# Mutating a minibinder against a bacterial DNA methylase

Target, a bacterial DNA methylase: MRRTAHHALLREAKDRWYVPDPNKAGDLEKLRERSLFKEFEEYWISSQKRLKVFRLEAVRIGFKKAWQERDYATIITVARKVPENVLQEDPKLLMWYDQAVTRMGGE

Starting binder: GAEPPLSPEQQARFEARFYRYARVLIKHDVRRGKSPEEILAKAREMLEIAFPGQPRRAARYFDETVPELRARIAAERARLQ

Predicted structure:
């Protein structure tokens, strides 16, 4: 295995070992959101033109963060991998995609 | 920071698209038993994203579209009876 792939795998494993404080409900939600965002990053990196398996919650967390950071290109990249009917039935995903395209000079 | 506002041309094109998006939302949500108020709340969220940092403008545009949205919701509910 190449050093870069091993390093990336090791870094991911360290992130997954964060142990939340079980006495704080907020820590569990933060861990869940971090896990969902890491799934979103996998969708972004994926070479698949259409994602065969994905969690809609991960797409929502990823789009929300990318929108807040004005990262319109990431929204467009992942949106094109999601089935059109899924986007059209989710108002926030649809609007983030539509507005990202618009702001990058599209329609 | 707030996203930059749309140009007048971009805004006019969005307004033409909005009713197409709203039609899909209404058809989907009416079939799933959502109330008119739930559907209108989602349409409002669409406009808040389209008018970033401009909540009064989003509210005015929403208020102007409510009669047409309610008419379309009622028509879709009637179609499914």
């Amino acid at each position: 295995m190449r050093r870069t792939a091993h390093h990336a795998l090791l870094r991911e494993a360290k992130d997954r070992w964060y142990v939340p404080d079980p006495n704080k409900a907020g820590d569990l939600e933060k861990l869940r959101e971090r896990s969902l965002f890491k799934e979103f990053e996998e969708y972004w990196i994926s070479s698949q033109k259409r994602l065969k398996v994905f969690r809609l919650e991960a797409v929502r967390i990823g789009f929300k963060k990318a929108w807040q950071e004005r990262d319109y290109a990431t929204i467009i990249t992942v949106a094109r991998k999601v089935p059109e009917n899924v986007l059209q039935e989710d108002p926030k995903l649809l609007m983030w995609y539509d507005q990202a395209v618009t702001r990058m000079g599209g329609e | 920071g707030a996203e930059p506002p749309l140009s007048p041309e971009q805004q006019a094109r969005f307004e033409a698209r909005f009713y197409r998006y709203a039609r899909v939302l209404i058809k989907h949500d009416v079939r799933r038993g959502k109330s008119p108020e739930e559907i209108l709340a989602k349409a409002r969220e669409m406009l808040e994203i389209a008018f970033p940092g401009q909540p009064r403008r989003a509210a005015r545009y929403f208020d102007e579209t409510v009669p047409e949205l309610r008419a379309r919701i009622a028509a879709e509910r009637a179609r499914l009876q």

All structures and changes in binding described here are computed predictions, not measurements.

## I49Y and A78R

Problem: The starting binder is the first reference, or best design so far. Its I49 rests against target W67, K92, M95 and W96, while A78 has no lasting contact. What do I49Y and A78R do?

Solution: The predicted effect is about neutral, so the reference stays. Y49 reaches target K64 and makes a backbone hydrogen bond with W67, but binder H28 leaves target E89. Gains and losses may cancel.

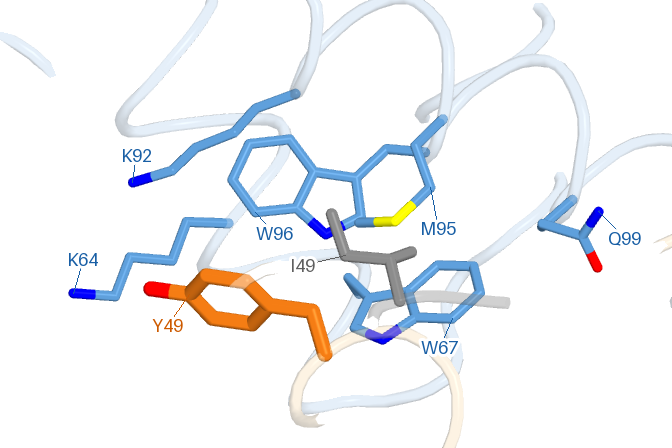
I49Y with target K64, W67, K92, M95 and W96; the old side chain is gray, the new one orange and the target residues blue. Throughout, dashed lines are the polar contacts of just the one model drawn; the text follows the consensus of the predictions, so the two can differ.

## E3W and A50Y

Problem: Binder loop residue E3 lies against target W67 and R70, and A50 in helix 2 grazes target M95, Q99 and R103. How do E3W and A50Y fare?

Solution: The mutant is computed to be highly unfavorable and cannot be placed reliably. Tyrosine may crowd position 50, and tryptophan removes a negative charge near target R70.

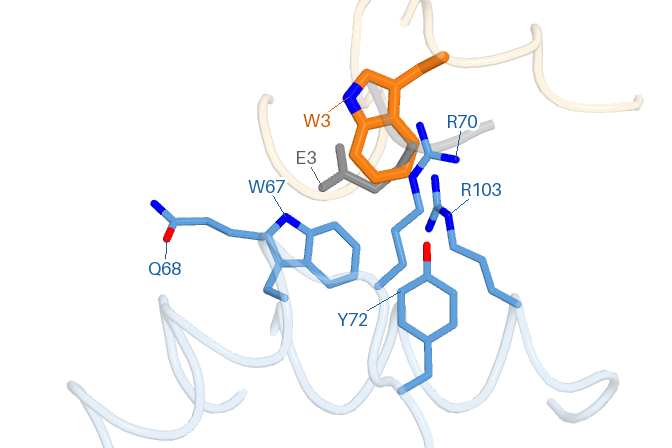
E3W overlaid on the reference pose, with target W67, Q68 and R70.

## R13Y and Y21F

Problem: In binder helix 1, R13 forms a salt bridge with target E107. Y21 touches target L94, M95 and D98, hydrogen-bonding to the last. What follows from R13Y and Y21F?

Solution: The predicted effect is strongly negative, with no dependable binding geometry. Phenylalanine lacks the hydroxyl that can bond to target D98, a plausible cause, though neither mutation is tested alone.

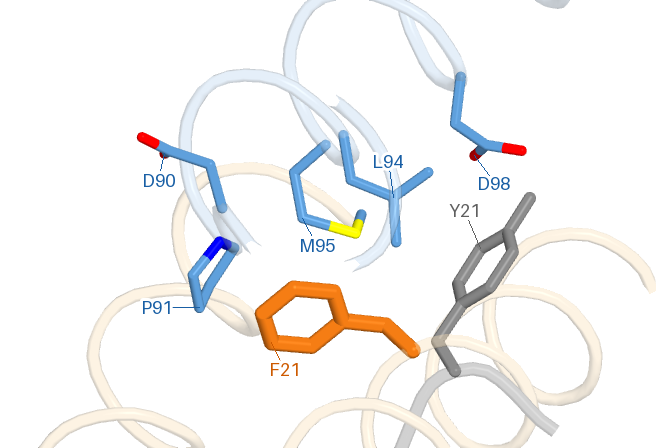
Y21F overlaid on the reference pose, with target L94, M95 and D98.

## G1R and L6Y

Problem: In the binder's opening loop, G1 brushes target R70 and L6 leans on target R103. Do G1R and L6Y help or hurt?

Solution: Together they are computed to be very unfavorable, and the binder's position becomes uncertain. R1 might repel target R70, or Y6 might fit poorly.

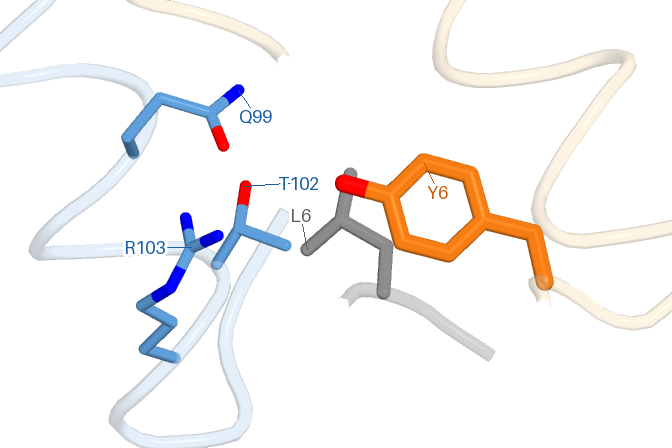
L6Y overlaid on the reference pose, with target Q99, T102 and R103.

## Y21H and K42M

Problem: Binder Y21 meets target L94, M95 and D98, while K42 in helix 2 touches target P91. What happens with Y21H and K42M?

Solution: A large negative effect is predicted, and no convincing complex emerges. The shorter histidine may fail both to cover target L94 and M95 and to reach D98, although K42M could contribute.

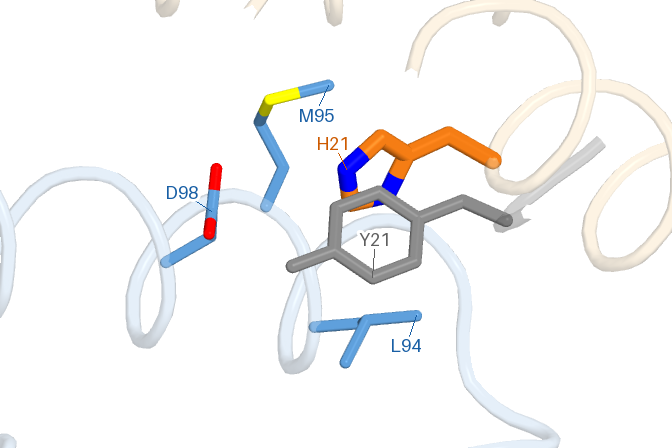
Y21H with target L94, M95 and D98.

## M46L and I49Y

Problem: In binder helix 2, M46 contacts target P91 and M95, and I49 contacts target W67, K92, M95 and W96. What does pairing M46L with I49Y do?

Solution: The predicted effect is positive, and this mutant becomes the reference. L46 adds target K92, Y49 reaches target K64, and binder Y49 and A50 form backbone hydrogen bonds with target W67. Binder H28 loses target E89, and binder E45 loses its salt bridge to target K92. Since I49Y made little difference alongside A78R, leucine may seat the helix better, alone or with the tyrosine.

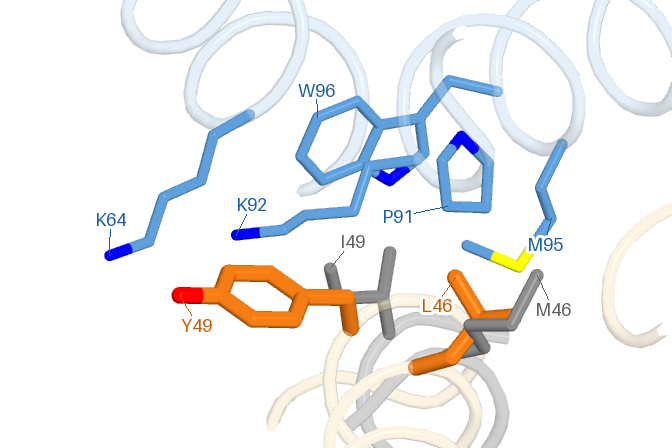
M46L and I49Y with target K64, P91, K92, M95 and W96, the old binder overlaid on the new pose.

## P5E and R20K

Problem: Binder loop residue P5 has no stable contact, and R20 in helix 1 only skims target Q88. What is expected of P5E and R20K?

Solution: Predicted binding is essentially unchanged, and the reference stands. E5 finds no steady partner and K20 merely grazes target L94 and D98, so both probably contribute little.

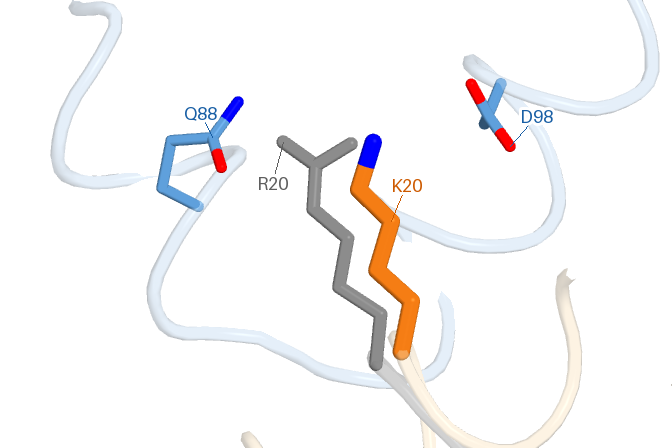
R20K with target Q88 and D98.

## L46I and Y49L

Problem: Binder L46 sits against target P91, K92 and M95, and Y49 against target K64, K92 and W96. How do L46I and Y49L compare?

Solution: This pair is computed to be strongly unfavorable. I46 loses target K92 and L49 loses target K64. Binder A50 and P52 lose contacts with target W67, although binder E45 regains its salt bridge. Isoleucine branches nearer the backbone than leucine, which may shift the helix.

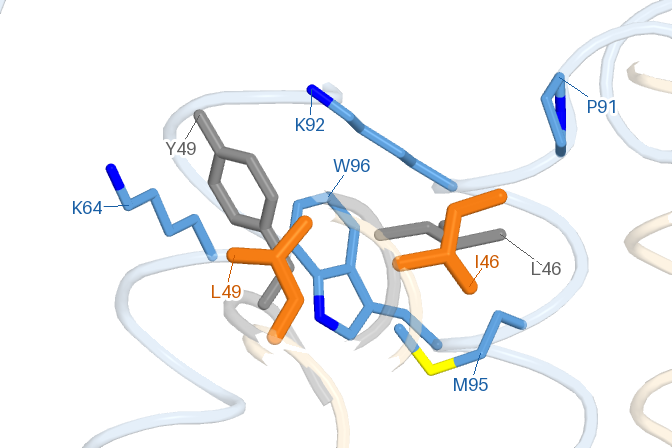
L46I and Y49L with target K64, P91, K92, M95 and W96.

## V24Q and A50W

Problem: Binder V24 in helix 1 touches target E89 and P91. A50 touches target M95 and has a backbone hydrogen bond with W67. What do V24Q and A50W bring?

Solution: Their predicted effect is sharply negative, leaving no trustworthy pose. As with A50Y, a large ring may not fit at position 50, though the polar Q24 could also matter.

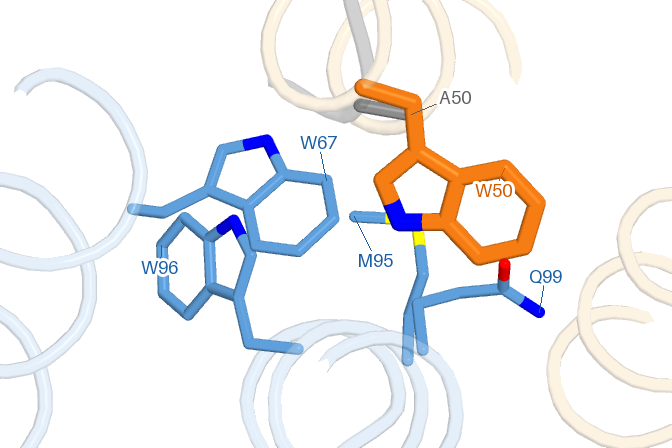
A50W overlaid on the reference pose, with target W67, M95, W96 and Q99.

## R13E and R17E

Problem: Binder R13 and R17 form salt bridges with target E107 and D98, respectively. What results from R13E and R17E?

Solution: The charge reversal is computed to be highly unfavorable, and the complex is poorly defined. The target's acidic side chains probably repel the new glutamates.

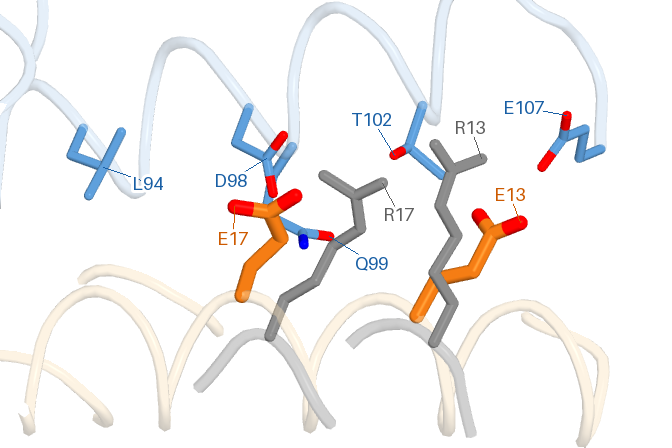
R13E and R17E overlaid on the reference pose, with target D98, T102 and E107.

## Q10H and R20L

Problem: In helix 1 of the reference, Q10 contacts target E107 and R20 lightly touches target Q88. How does a mutant with Q10H and R20L do?

Solution: The predicted effect is very negative. H10 meets target R103, while L20 has no steady partner. Binder E45 regains its salt bridge, but binder A50 loses its bond to target W67 and binder P52 leaves target Q68. These contacts do not readily explain so large a drop.

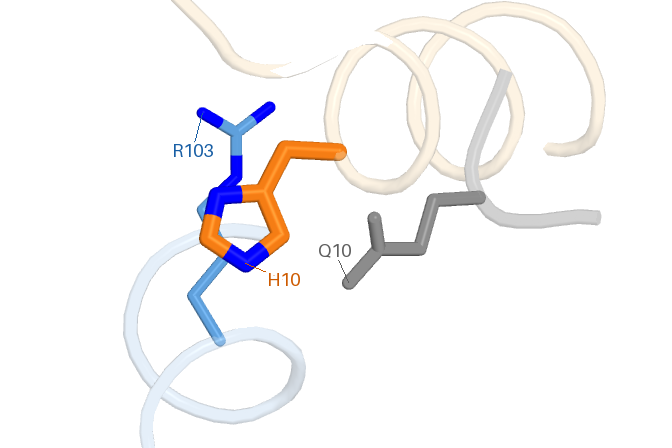
Q10H with target R103, the old binder overlaid on the new pose.

## R13Y and Y49L

Problem: Binder R13 pairs with target E107. Y49 lies against target K64, K92 and W96, with a backbone hydrogen bond to W67. What do R13Y and Y49L do together?

Solution: They are computed to be favorable, giving a new reference. Y13 trades the salt bridge for a hydrogen bond to target D98 and contact with Q99 and T102. L49 keeps the tyrosine's partners, and binder E45 again pairs with target K92.

Both mutations appeared earlier in unfavorable mutants, which casts suspicion on their companions there, Y21F and L46I. The new contacts of Y13 may explain the gain, but its share is not isolated.

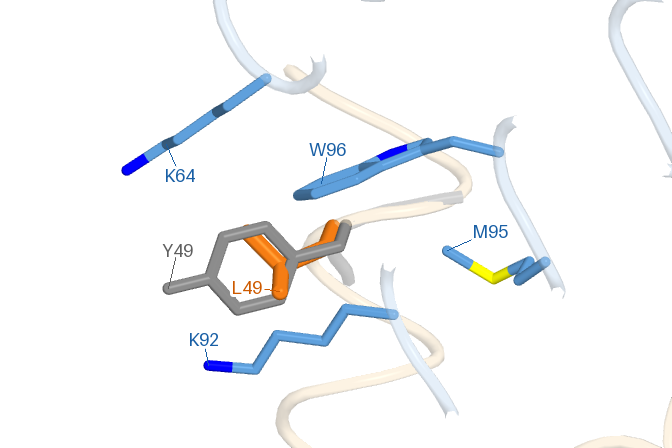
Y49L with target K64, K92, M95 and W96.

## Y21I and L46H

Problem: Binder Y21 covers target L94 and M95 and hydrogen-bonds to D98 and Q99. L46 contacts target P91, K92 and M95. What is the effect of Y21I and L46H?

Solution: It is predicted to be strongly negative, with no reliable placement. Isoleucine cannot make the tyrosine's side-chain hydrogen bonds, and histidine may be too polar for the patch around target P91 and M95.

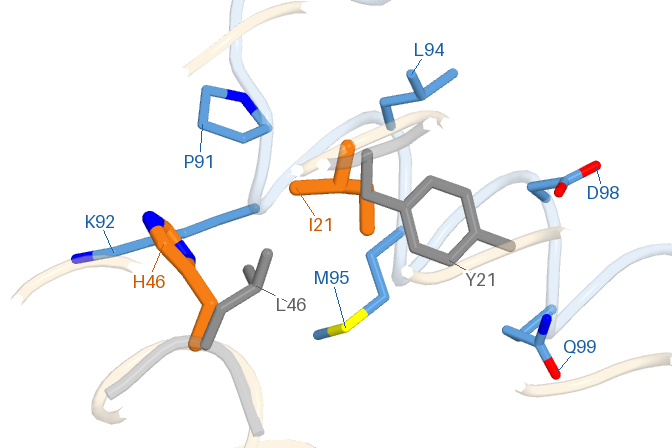
Y21I and L46H overlaid on the reference pose, with target P91, M95, D98 and Q99.

## L25M and L46F

Problem: Binder L25 in helix 1 touches target P91, and L46 touches target P91, K92 and M95. How do L25M and L46F fare?

Solution: The mutant is computed to be very unfavorable, and its docking is uncertain. Both positions remain hydrophobic, so shape is the likelier cause, perhaps an oversized ring at 46.

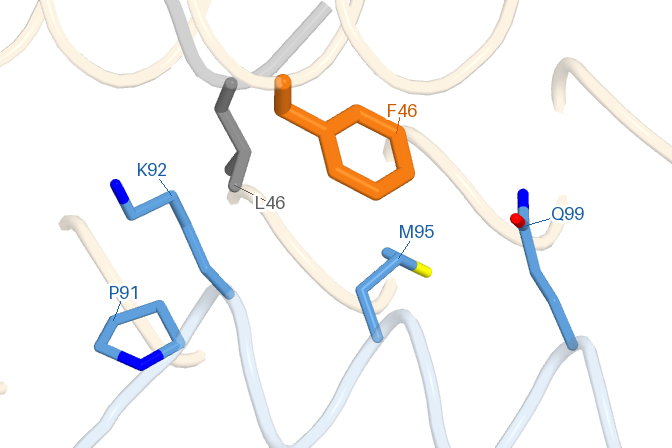
L46F with target P91, K92, M95 and Q99.

## L6Q and R17M

Problem: Binder L6 now only brushes target R103, while R17 forms a salt bridge with target D98. What happens with L6Q and R17M?

Solution: A large negative effect is predicted, without a clear bound arrangement. Methionine cannot form the salt bridge. Together with R17E, this suggests that positive charge matters here, though neither is tested alone.

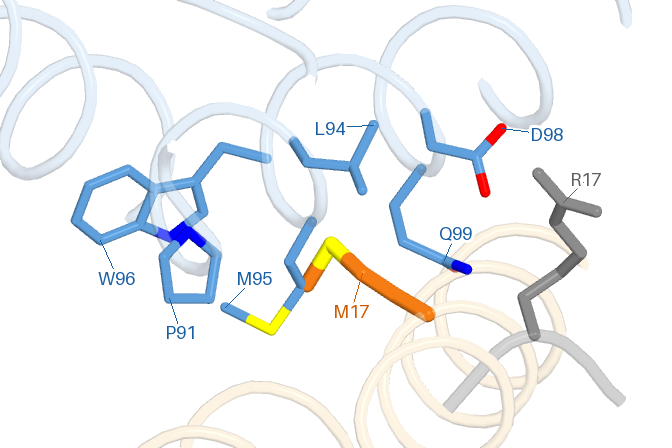
R17M overlaid on the reference pose, with target L94, M95, D98 and Q99.

## L6M and L49F

Problem: Binder L6 grazes target R103, and L49 nestles against target K64, K92 and W96. Do L6M and L49F change the prediction?

Solution: They are computed to be highly unfavorable, and no credible interface emerges. Because tyrosine is tolerated at 49, ring size alone is no explanation, and the cause remains unclear.

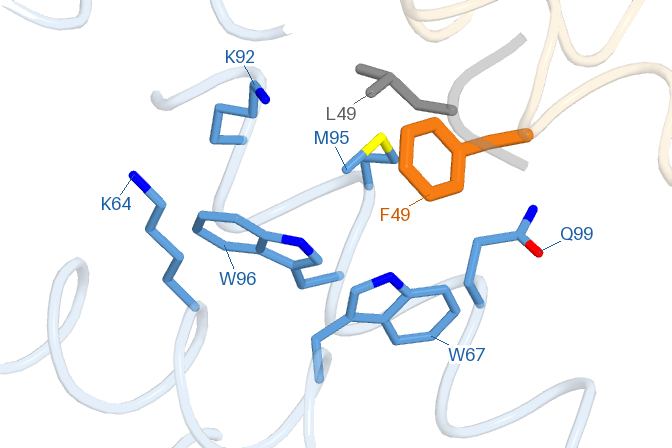
L49F with target K64, W67, K92 and W96.

## L46S and L49D

Problem: Binder L46 and L49 together cover target K64, P91, K92, M95 and W96. What follows from L46S and L49D?

Solution: The predicted effect is severely negative, and the pose is unresolved. Small polar side chains probably sacrifice hydrophobic packing that the nearby target lysines cannot make up for by attracting aspartate.

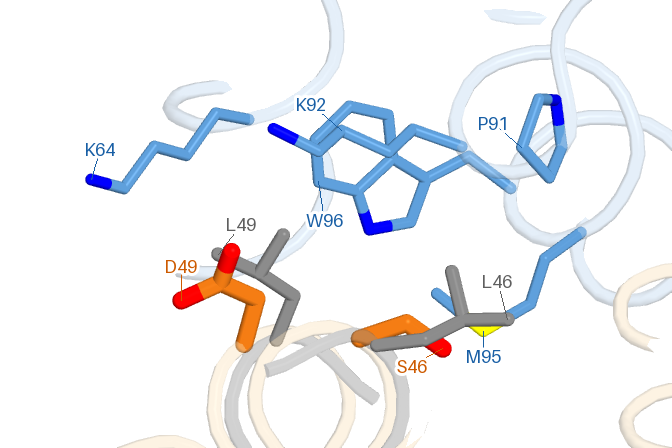
L46S and L49D overlaid on the reference pose, with target K64, P91, K92, M95 and W96.

## R13Y, M46L and I49L

The best design carries these three mutations, and its computed binding is far more favorable than that of the start.

Final binder: GAEPPLSPEQQAYFEARFYRYARVLIKHDVRRGKSPEEILAKARELLELAFPGQPRRAARYFDETVPELRARIAAERARLQ

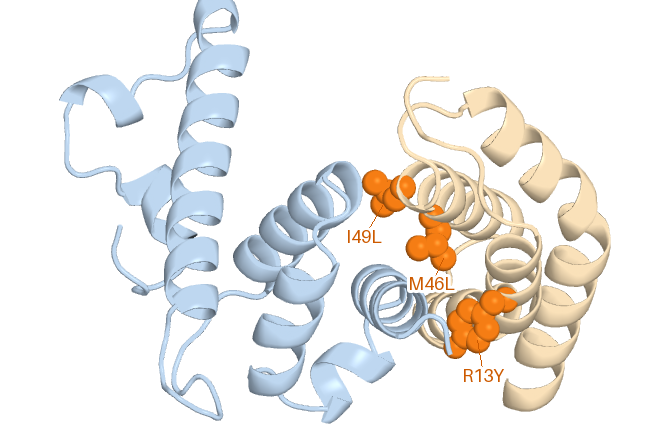
The final complex, with the target pale blue, the binder pale orange and side chains that differ from the start as orange spheres.

On binder helix 1, the predictions favor surrounding target D98 with hydrogen-bonding tyrosines at 13 and 21 and a positive arginine at 17. Hydrophobic binder residues lie alongside, F14 on target M95, and V24 and L25 on target P91.

On helix 2, they favor leucine at 46 against target P91, K92 and M95, leucine or tyrosine at 49 against target K64, K92 and W96, and a small alanine at 50 beside target W67. Binder E3 and E45 add salt bridges to target R70 and K92.

With the caution that every mutation was made in a pair, the predictions argue against replacing binder Y21, removing the charge of R17, placing acids opposite target D98 and E107, putting large rings at 50, or exchanging L46 for polar, aromatic or beta-branched residues.